# Mutating a minibinder against a Hymenobacter STAS/SEC14 domain-containing protein

The target is a STAS/SEC14 domain-containing protein from Hymenobacter, possibly a single domain of it.

Target sequence: MCSLLPASSICFENPLAVIAEEARGQYLRVVWKRAPWHLSAAQTVMEQLLVCLRRTGWGKILVKQPPMPAFPVSYHTWLLYNWLPRAQAAGAWCFALIPPRDLFAHVGYADFLSQLRQRGVHYTVADSREQAIAWLQQQTPTG

Starting binder, a 69-residue minibinder: HFFFFFNYYKAQELRRLVEAAERGEGPSAAEIRRVIRQIIDKLRELAEDDDGLYRKAIRQLRRVYRRYQ

Structure prediction before any mutation:
């Protein structure tokens, strides 16, 4: 009985990822695809996430990594030093992160997770979309 | 930026070593075990007070380690 409120709305898609606005939980969802890596295309995804964030004001974000490959250090560095401060300023405050399924990509992702932790980012690591959604639903802003 | 991403580069090294070993072009089992230990030690360091933070990854690495004992 939600005919007046769409459950999910795609706000951006390219070969690397889909971004959806999930009205039922008021969160943004980024699902990365297994596709050939291209830095500028990946940065475009994250720039469009900022657009969706500013439009919705929804500061809960679900990110699902592809099974592989590991994303390059240059991308993660840009996320930490450039994208993240802008996202936080736009209201992002809570991240549910589903890491790559491939062991080697997962291990490499741990470095990025450690950098998020050192910056005091509020996040959890989830094994599935369902687990990530459940965790996001329990989060309340502290201020 | 290499300094922040020890495990990223070590994981790439480990993948290359394991793939070579599977082709019979091998690094020694001892070399593979050494790289796995380096990764596990670093993951534990990164986890600090959160003992479970990388538990799944460490468990999977130990499984690979046992294949080369």
């Amino acid at each position: 009985m939600c005919s007046l409120l769409p459950a999910s709305s795609i706000c951006f898609e390219n070969p690397l990822a889909v971004i959806a606005e999930e009205a039922r939980g008021q969160y943004l969802r980024v699902v990365w695809k297994r596709a050939p890596w291209h830095l500028s295309a990946a940065q475009t995804v994250m720039e469009q996430l900022l657009v969706c964030l500013r439009r919705t004001g929804w500061g809960k974000i679900l990110v699902k990594q592809p099974p592989m490959p590991a994303f390059p250090v240059s991308y993660h560095t840009w996320l930490l030093y450039n994208w993240l401060p802008r996202a936080q300023a736009a209201g992002a405050w809570c991240f549910a992160l589903i890491p790559p399924r491939d062991l080697f990509a997962h291990v490499g992702y741990a470095d990025f997770l450690s950098q998020l932790r050192q910056r005091g980012v509020h996040y959890t690591v989830a094994d599935s979309r369902e687990q990530a959604i459940a965790w996001l639903q329990q989060q309340t802003p502290t201020g | 930026h290499f300094f922040f991403f020890f495990n990223y580069y070590k994981a790439q090294e480990l993948r290359r070593l394991v793939e070579a070993a599977e082709r019979g072009e091998g690094p020694s089992a001892a070399e593979i075990r050494r790289v796995i230990r380096q990764i596990i030690d670093k993951l534990r360091e990164l986890a600090e007070d959160d003992d479970g933070l990388y538990r799944k990854a460490i468990r999977q690495l130990r499984r690979v380690y046992r294949r080369y004992q």

The structures and the effects of mutations described here are all computed, not measured.

The site centers on a helical stretch of the target from Leu103 to Arg117. It offers nonpolar side chains, including Leu103, Phe104 and Val107, along with the acidic Asp111. The target's loop residue Asp102 and a patch around Pro72 and Val73 lie nearby. The binder meets this surface with its N-terminal loop and three helices. Each step mutates the best design so far, called the parent.

## Step 1: N7Y, R15F and Y54M

In the binder's first helix, Asn7 lies against the target's Val107 and hydrogen-bonds to Asp111, while Arg15 forms a salt bridge with Asp102 and touches Phe104. Binder Tyr54, in the third helix, contacts Leu113 and hydrogen-bonds to the backbone of Ala110.

Together, the mutations are a large predicted loss for binding, and the parent stays. The variant has no reliable docked position. Several polar interactions are removed at once, so no single mutation can be blamed.

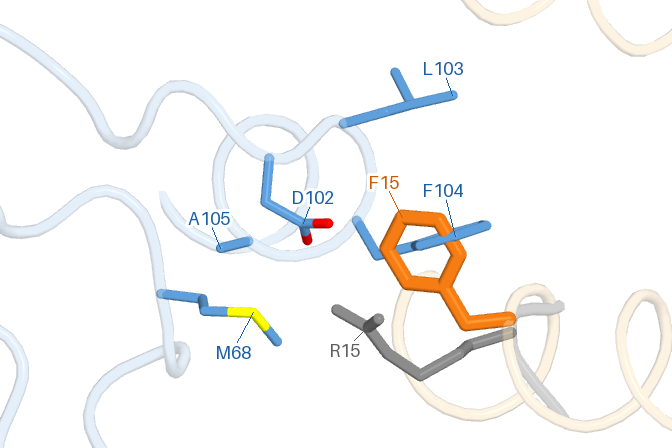
R15F, with the variant overlaid on the parent's pose near target Asp102 and Phe104; the old side chain is gray, the new one orange and the target's residues blue. Here and below, any dashes link polar atoms that lie close in one sampled model; a bond that most other predictions lack is treated as absent in the text.

## Step 2: Y8F

Binder Tyr8, in the first helix, rests on the target's Ala70, Pro72 and Val73, and its backbone hydrogen-bonds to Asp111.

With Y8F introduced, predicted affinity holds steady, so Tyr8 is retained. Phenylalanine keeps the backbone bond, Pro72 and Val73, and trades Ala70 for Gly108. The tyrosine hydroxyl seems dispensable, as does a salt bridge from binder Lys56 to target Asp127 that disappears.

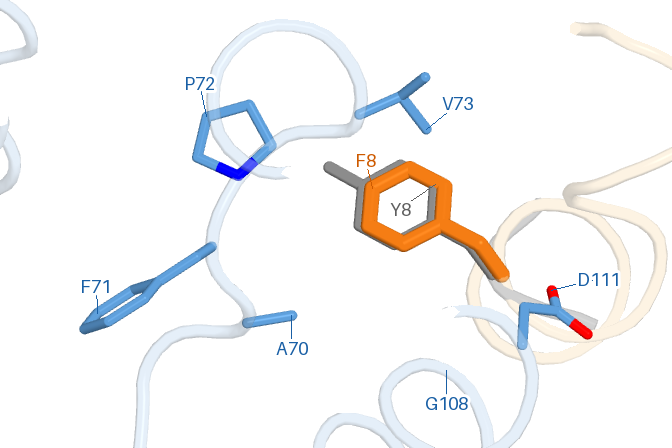
Y8F beside target Ala70, Pro72, Val73, Gly108 and Asp111.

## Step 3: E48Q

Binder Glu48, in the loop between the second and third helices, only grazes the target's Arg117.

The E48Q variant is expected to keep the parent's affinity and is not adopted. Glutamine is just as loosely associated with Arg117, suggesting that the negative charge contributes little.

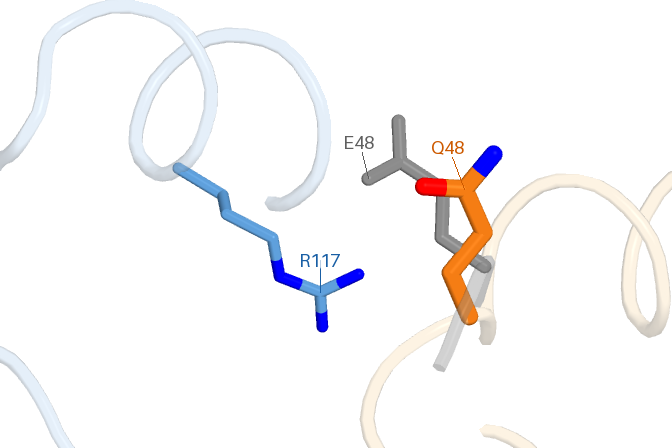
E48Q near target Arg117.

## Step 4: N7L

Binder Asn7 touches the target's Val107 and Asp111, bonding to the latter through both its side chain and its backbone.

With N7L, modelled affinity increases, and this variant becomes the parent. Leucine keeps both contacts and the backbone bond but gives up the side-chain bond. Elsewhere, binder Ile39 reaches Val107 and Leu53 reaches Val125, while the Tyr54 hydrogen bond and the Lys56 salt bridge are lost.

Leucine resembles asparagine in shape but is nonpolar. Covering Val107 with hydrocarbon probably repays the lost hydrogen bond, since such bonds must compete with water.

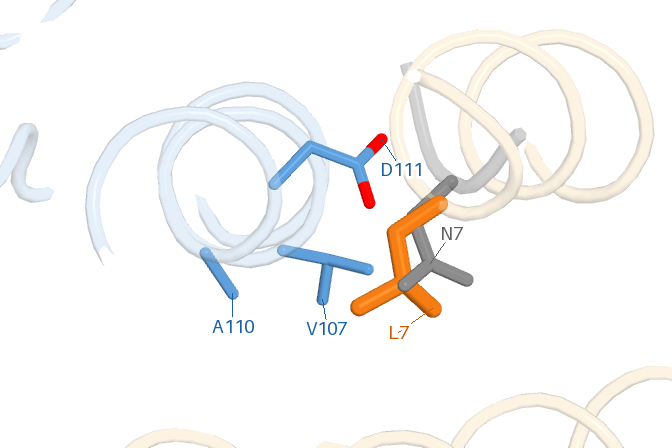
N7L against target Val107, Ala110 and Asp111.

## Step 5: Y8F

In the new parent, binder Tyr8 contacts the target's Pro72 and Val73 and retains its backbone bond to Asp111.

Y8F is predicted to be binding-neutral and is set aside. Phenylalanine makes the same contacts, again suggesting that the ring and backbone do the work.

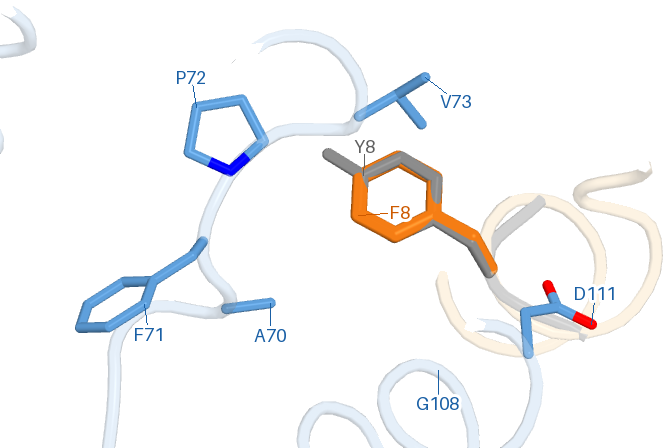
Y8F next to target Pro72, Val73 and Asp111.

## Step 6: E48D

In this parent, binder Glu48 forms a salt bridge with the target's Arg117.

With E48D introduced, computed affinity barely moves, and Glu48 stays. The shorter aspartate makes no lasting target contact. A salt bridge from a peripheral loop may be worth little because water solvates both charges well.

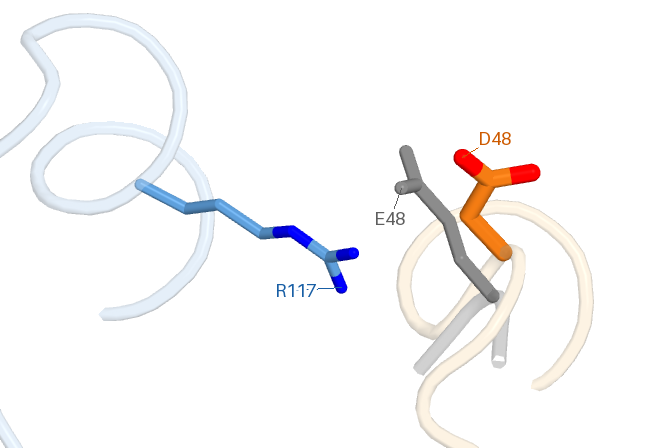
E48D near target Arg117.

## Step 7: L14H, D49E and L61R

Binder Leu14, in the first helix, leans on the target's Phe104, and loop residue Asp49 skims Arg117. Binder Leu61, in the third helix, covers Leu103 and Val107.

The triple variant is predicted to lose much of its affinity and is discarded. No dependable complex emerges. Replacing two leucines with polar residues on a nonpolar surface is a plausible cause, though this step cannot separate the mutations.

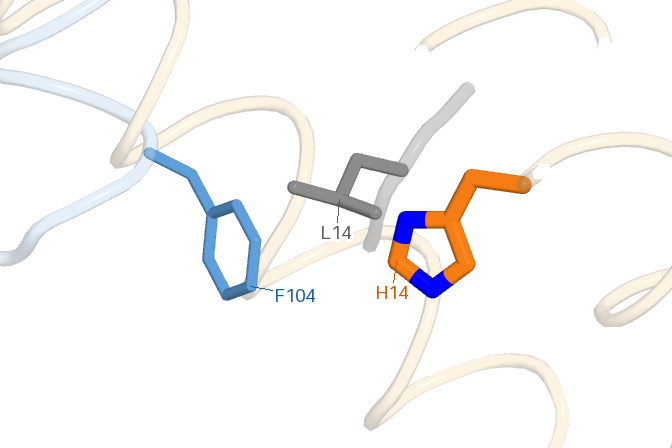
L14H by target Phe104, with the variant superimposed on the parent's pose.

## Step 8: L7R

Binder Leu7 sits against the target's Val107 and Asp111, with its backbone bonded to Asp111.

With L7R, predicted affinity decreases sharply, so Leu7 remains. The binder no longer docks convincingly. Although arginine could in principle pair with Asp111, its long, charged side chain probably fits poorly in a space that accommodates the more compact asparagine and leucine.

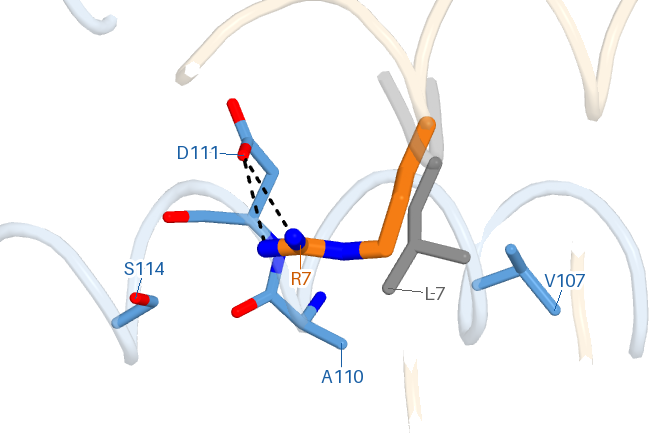
L7R among target Val107, Ala110, Asp111 and Ser114.

## Step 9: L14A

Binder Leu14 contacts the aromatic side chain of the target's Phe104.

L14A is a predicted gain for binding and is carried forward. Alanine still touches Phe104, and binder Ile36 from the second helix now reaches it too, while binder Ala57 loses its packing against His106. The smaller side chain may let Phe104 settle between the helices, so removing atoms can improve a fit.

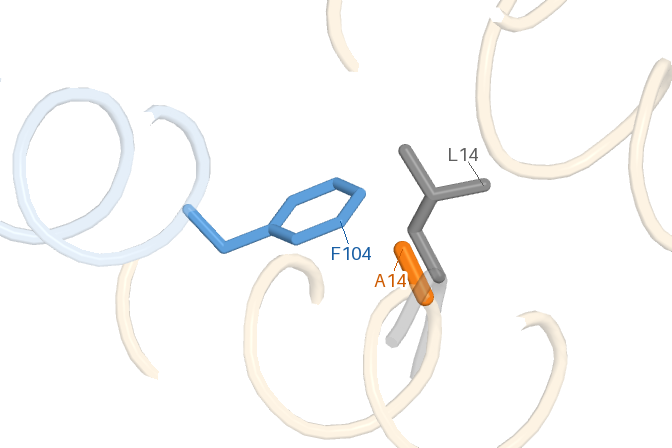
L14A against target Phe104.

## Step 10: A14V

Binder Ala14 now shares the target's Phe104 with neighbors including Ile36.

With A14V introduced, modelled affinity falls, and alanine is kept. Valine touches Phe104, but the Ile36 contact vanishes. Both valine and leucine appear to crowd this spot, and valine's branching also suits a helix less well than alanine does.

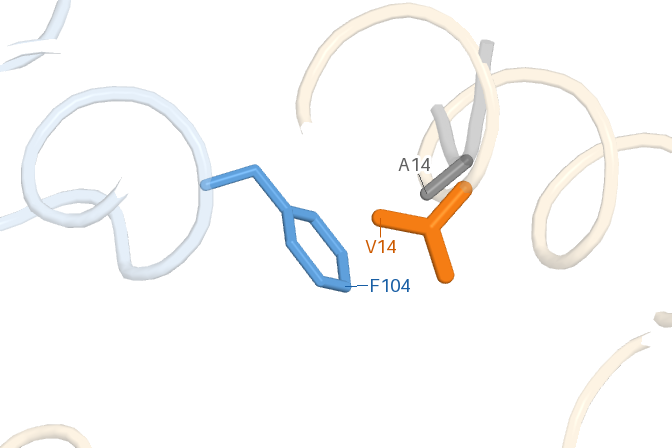
A14V against target Phe104.

## Step 11: K56R

Binder Lys56, in the third helix, lies close to another positive charge, the target's Arg101.

The K56R variant is expected to match the parent's affinity and is not taken up. Arginine forms a salt bridge with the target's Asp127. That pairing brings no evident benefit, perhaps because it is exposed to water.

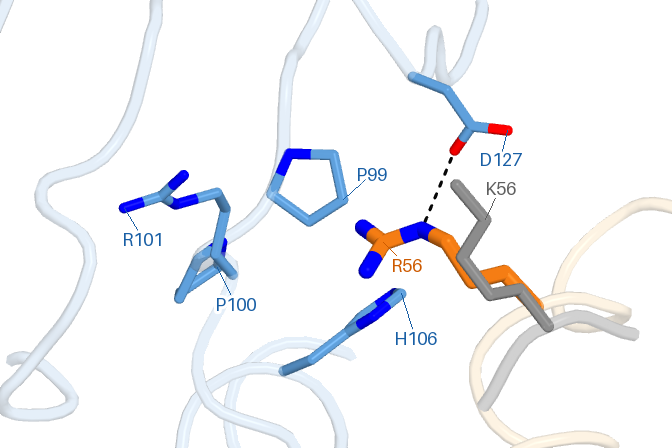
K56R near target Arg101, His106 and Asp127.

## Step 12: Y8W

Binder Tyr8 still lies on the target's Pro72 and Val73, with its backbone bonded to Asp111.

With Y8W, predicted affinity stays put, as does the parent. Tryptophan preserves those interactions, adds contacts with Phe71 and Gly108, and hydrogen-bonds to the Phe71 backbone. The position seems to accept any of these aromatic rings, and the contacts do not explain why the extra interactions earn nothing.

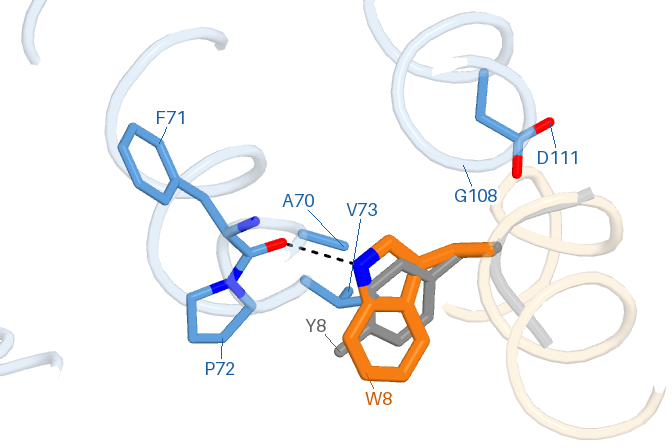
Y8W beside target Phe71, Pro72, Val73, Gly108 and Asp111.

## Step 13: D49R

Binder Asp49, in the loop after the second helix, makes only glancing contact with the target's Arg117.

D49R is computed to be binding-neutral, and the parent is unchanged. The new arginine has no stable contact with the target. It can probably point into solvent, which would explain why reversing the charge is tolerated.

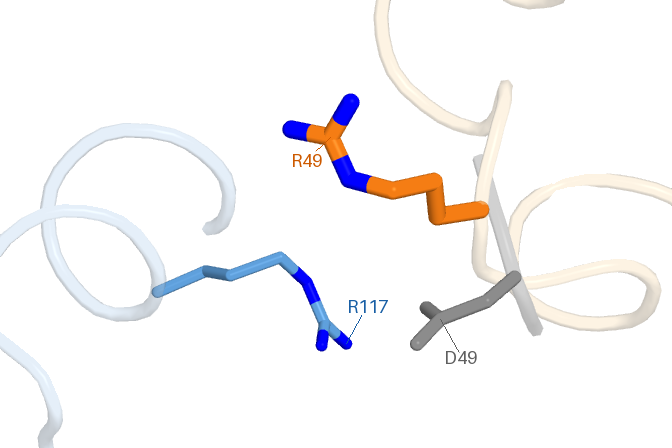
D49R near target Arg117.

## Step 14: D50G

Binder Asp50, next along the loop, also just brushes the target's Arg117.

With G in place of D at this position, predicted affinity holds level, so D50G is left behind. Glycine makes no persistent target contact. None of this loop's three tested acids appears individually important for binding.

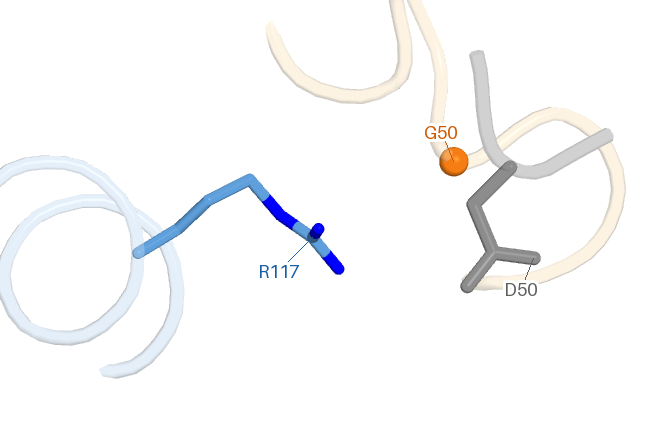
D50G near target Arg117.

## Step 15: Y9E, R15Q and V64A

In the binder's first helix, Tyr9 rests on the target's Val73, while Arg15 pairs with Asp102 and touches Phe104. Binder Val64, in the third helix, lightly contacts Leu103.

This variant is predicted to lose a great deal of affinity and is dropped. Glu9 and Ala64 make no sustained contacts, and Gln15 keeps Phe104 but lacks the salt bridge. Binder Ile36 also leaves Phe104, although Phe4 gains the target's Leu80 and Leu7 gains Ala110.

Both variants that replace Arg15 fare badly, hinting that its salt bridge matters, but each carries other mutations that could be responsible.

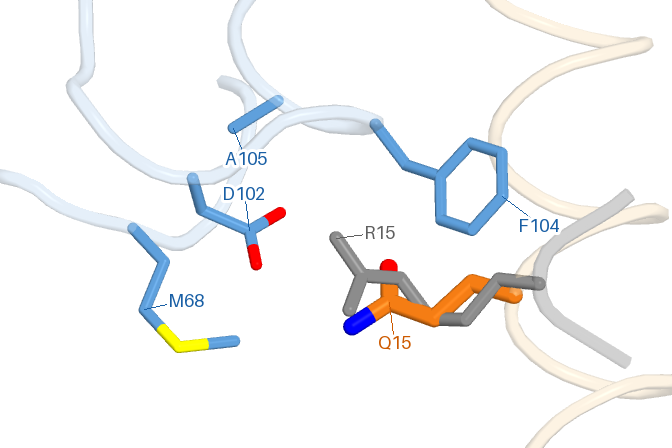
R15Q near target Met68, Asp102 and Phe104.

## Step 16: Q60D

Binder Gln60, in the third helix, lies against the target's Leu103.

With Q60D, affinity is expected to stay about the same, and Gln60 is retained. Aspartate also touches Leu103. The position probably sits at the rim of the nonpolar patch, where a charge can remain in water.

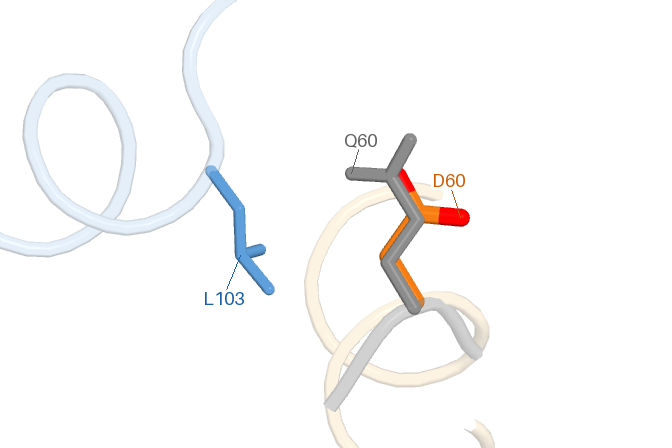
Q60D beside target Leu103.

## Step 17: Y8F, R37S and A57L

Binder Tyr8 contacts the target's Pro72 and Val73 and bonds to Asp111 through its backbone. Binder Arg37, in the second helix, has no regular target partner, and Ala57, in the third, only just reaches Leu103 and His106.

The combination is a predicted gain for binding, and all three mutations enter the parent. Phe8 adds a contact with Phe71, Ser37 remains off the interface, and Leu57 packs against His106 and Val107. Binder Arg15 also picks up the target's Met68.

Leu57 plausibly fills space that alanine leaves empty, and Y8F alone makes no predicted difference in earlier parents. Still, neither A57L nor R37S is tested alone, so the credit belongs to the set.

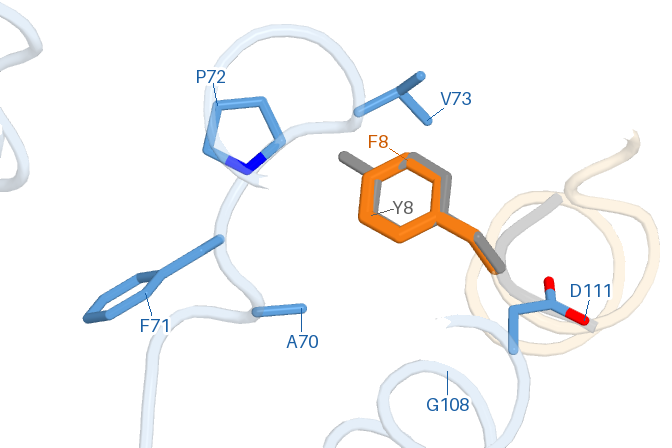
Y8F alongside target Phe71, Pro72, Val73 and Asp111.

## Step 18: L61R

Binder Leu61, one helical turn from Leu57, covers the target's Leu103 and Val107.

With L61R introduced, predicted affinity falls steeply, and the parent stands. No credible binding pose remains. Arginine would likely have to bury its charge against nonpolar side chains with no partner to compensate. This mutation could account for the loss in step 7, though it does not clear L14H.

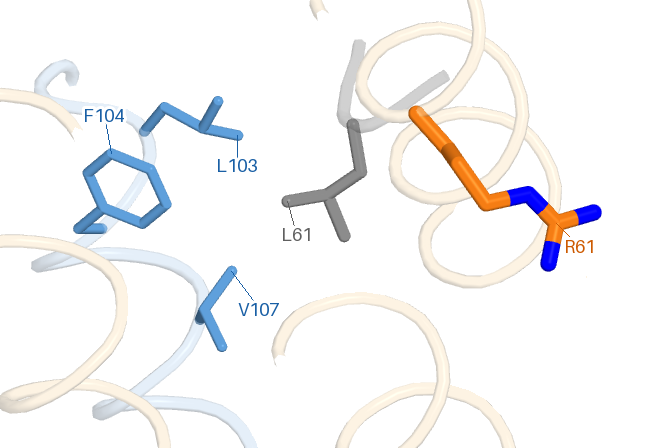
L61R near target Leu103, Phe104 and Val107, with the variant placed on the parent's pose.

## The resulting design

The best design comes from step 17 and carries N7L, Y8F, L14A, R37S and A57L. It is predicted to bind far better than the starting binder, with a confidently modelled interface.

Final sequence: HFFFFFLFYKAQEARRLVEAAERGEGPSAAEIRRVISQIIDKLRELAEDDDGLYRKLIRQLRRVYRRYQ

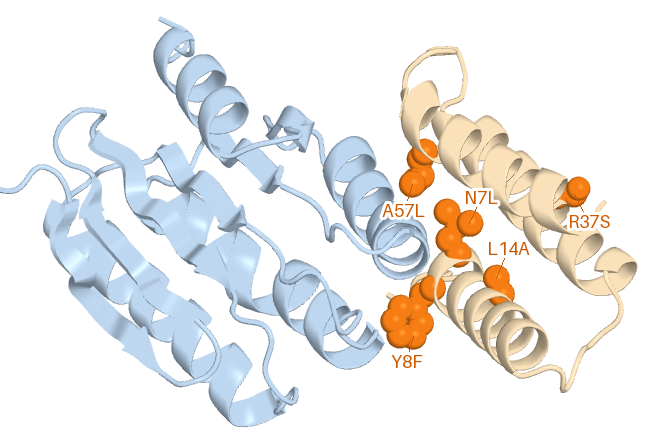
The whole final complex, with the target pale blue, the binder pale orange and side chains that differ from the start as orange spheres.

## What this target wants from a binder

The predictions favor close nonpolar packing around the target's Leu103, Phe104 and Val107. Leucine suits binder positions 7 and 61, and Leu57 joins them on Val107, though its own contribution is unresolved. Position 14 does best as alanine, apparently leaving room for Ile36 to reach Phe104.

The backbone of binder residues 6 to 8 hydrogen-bonds to the target's Asp111, an arrangement worth preserving. Position 8 accepts tyrosine, phenylalanine or tryptophan over Pro72 and Val73. Keeping binder Tyr9 on Val73 and Arg15 paired with Asp102 is prudent, although neither is tested in isolation.

The models argue against arginine at binder positions 7 and 61, and against side chains larger than alanine at 14. The charge and length changes tried at positions 48 to 50, 56 and 60 leave predicted affinity essentially unchanged, so the fit of the nonpolar center deserves attention first.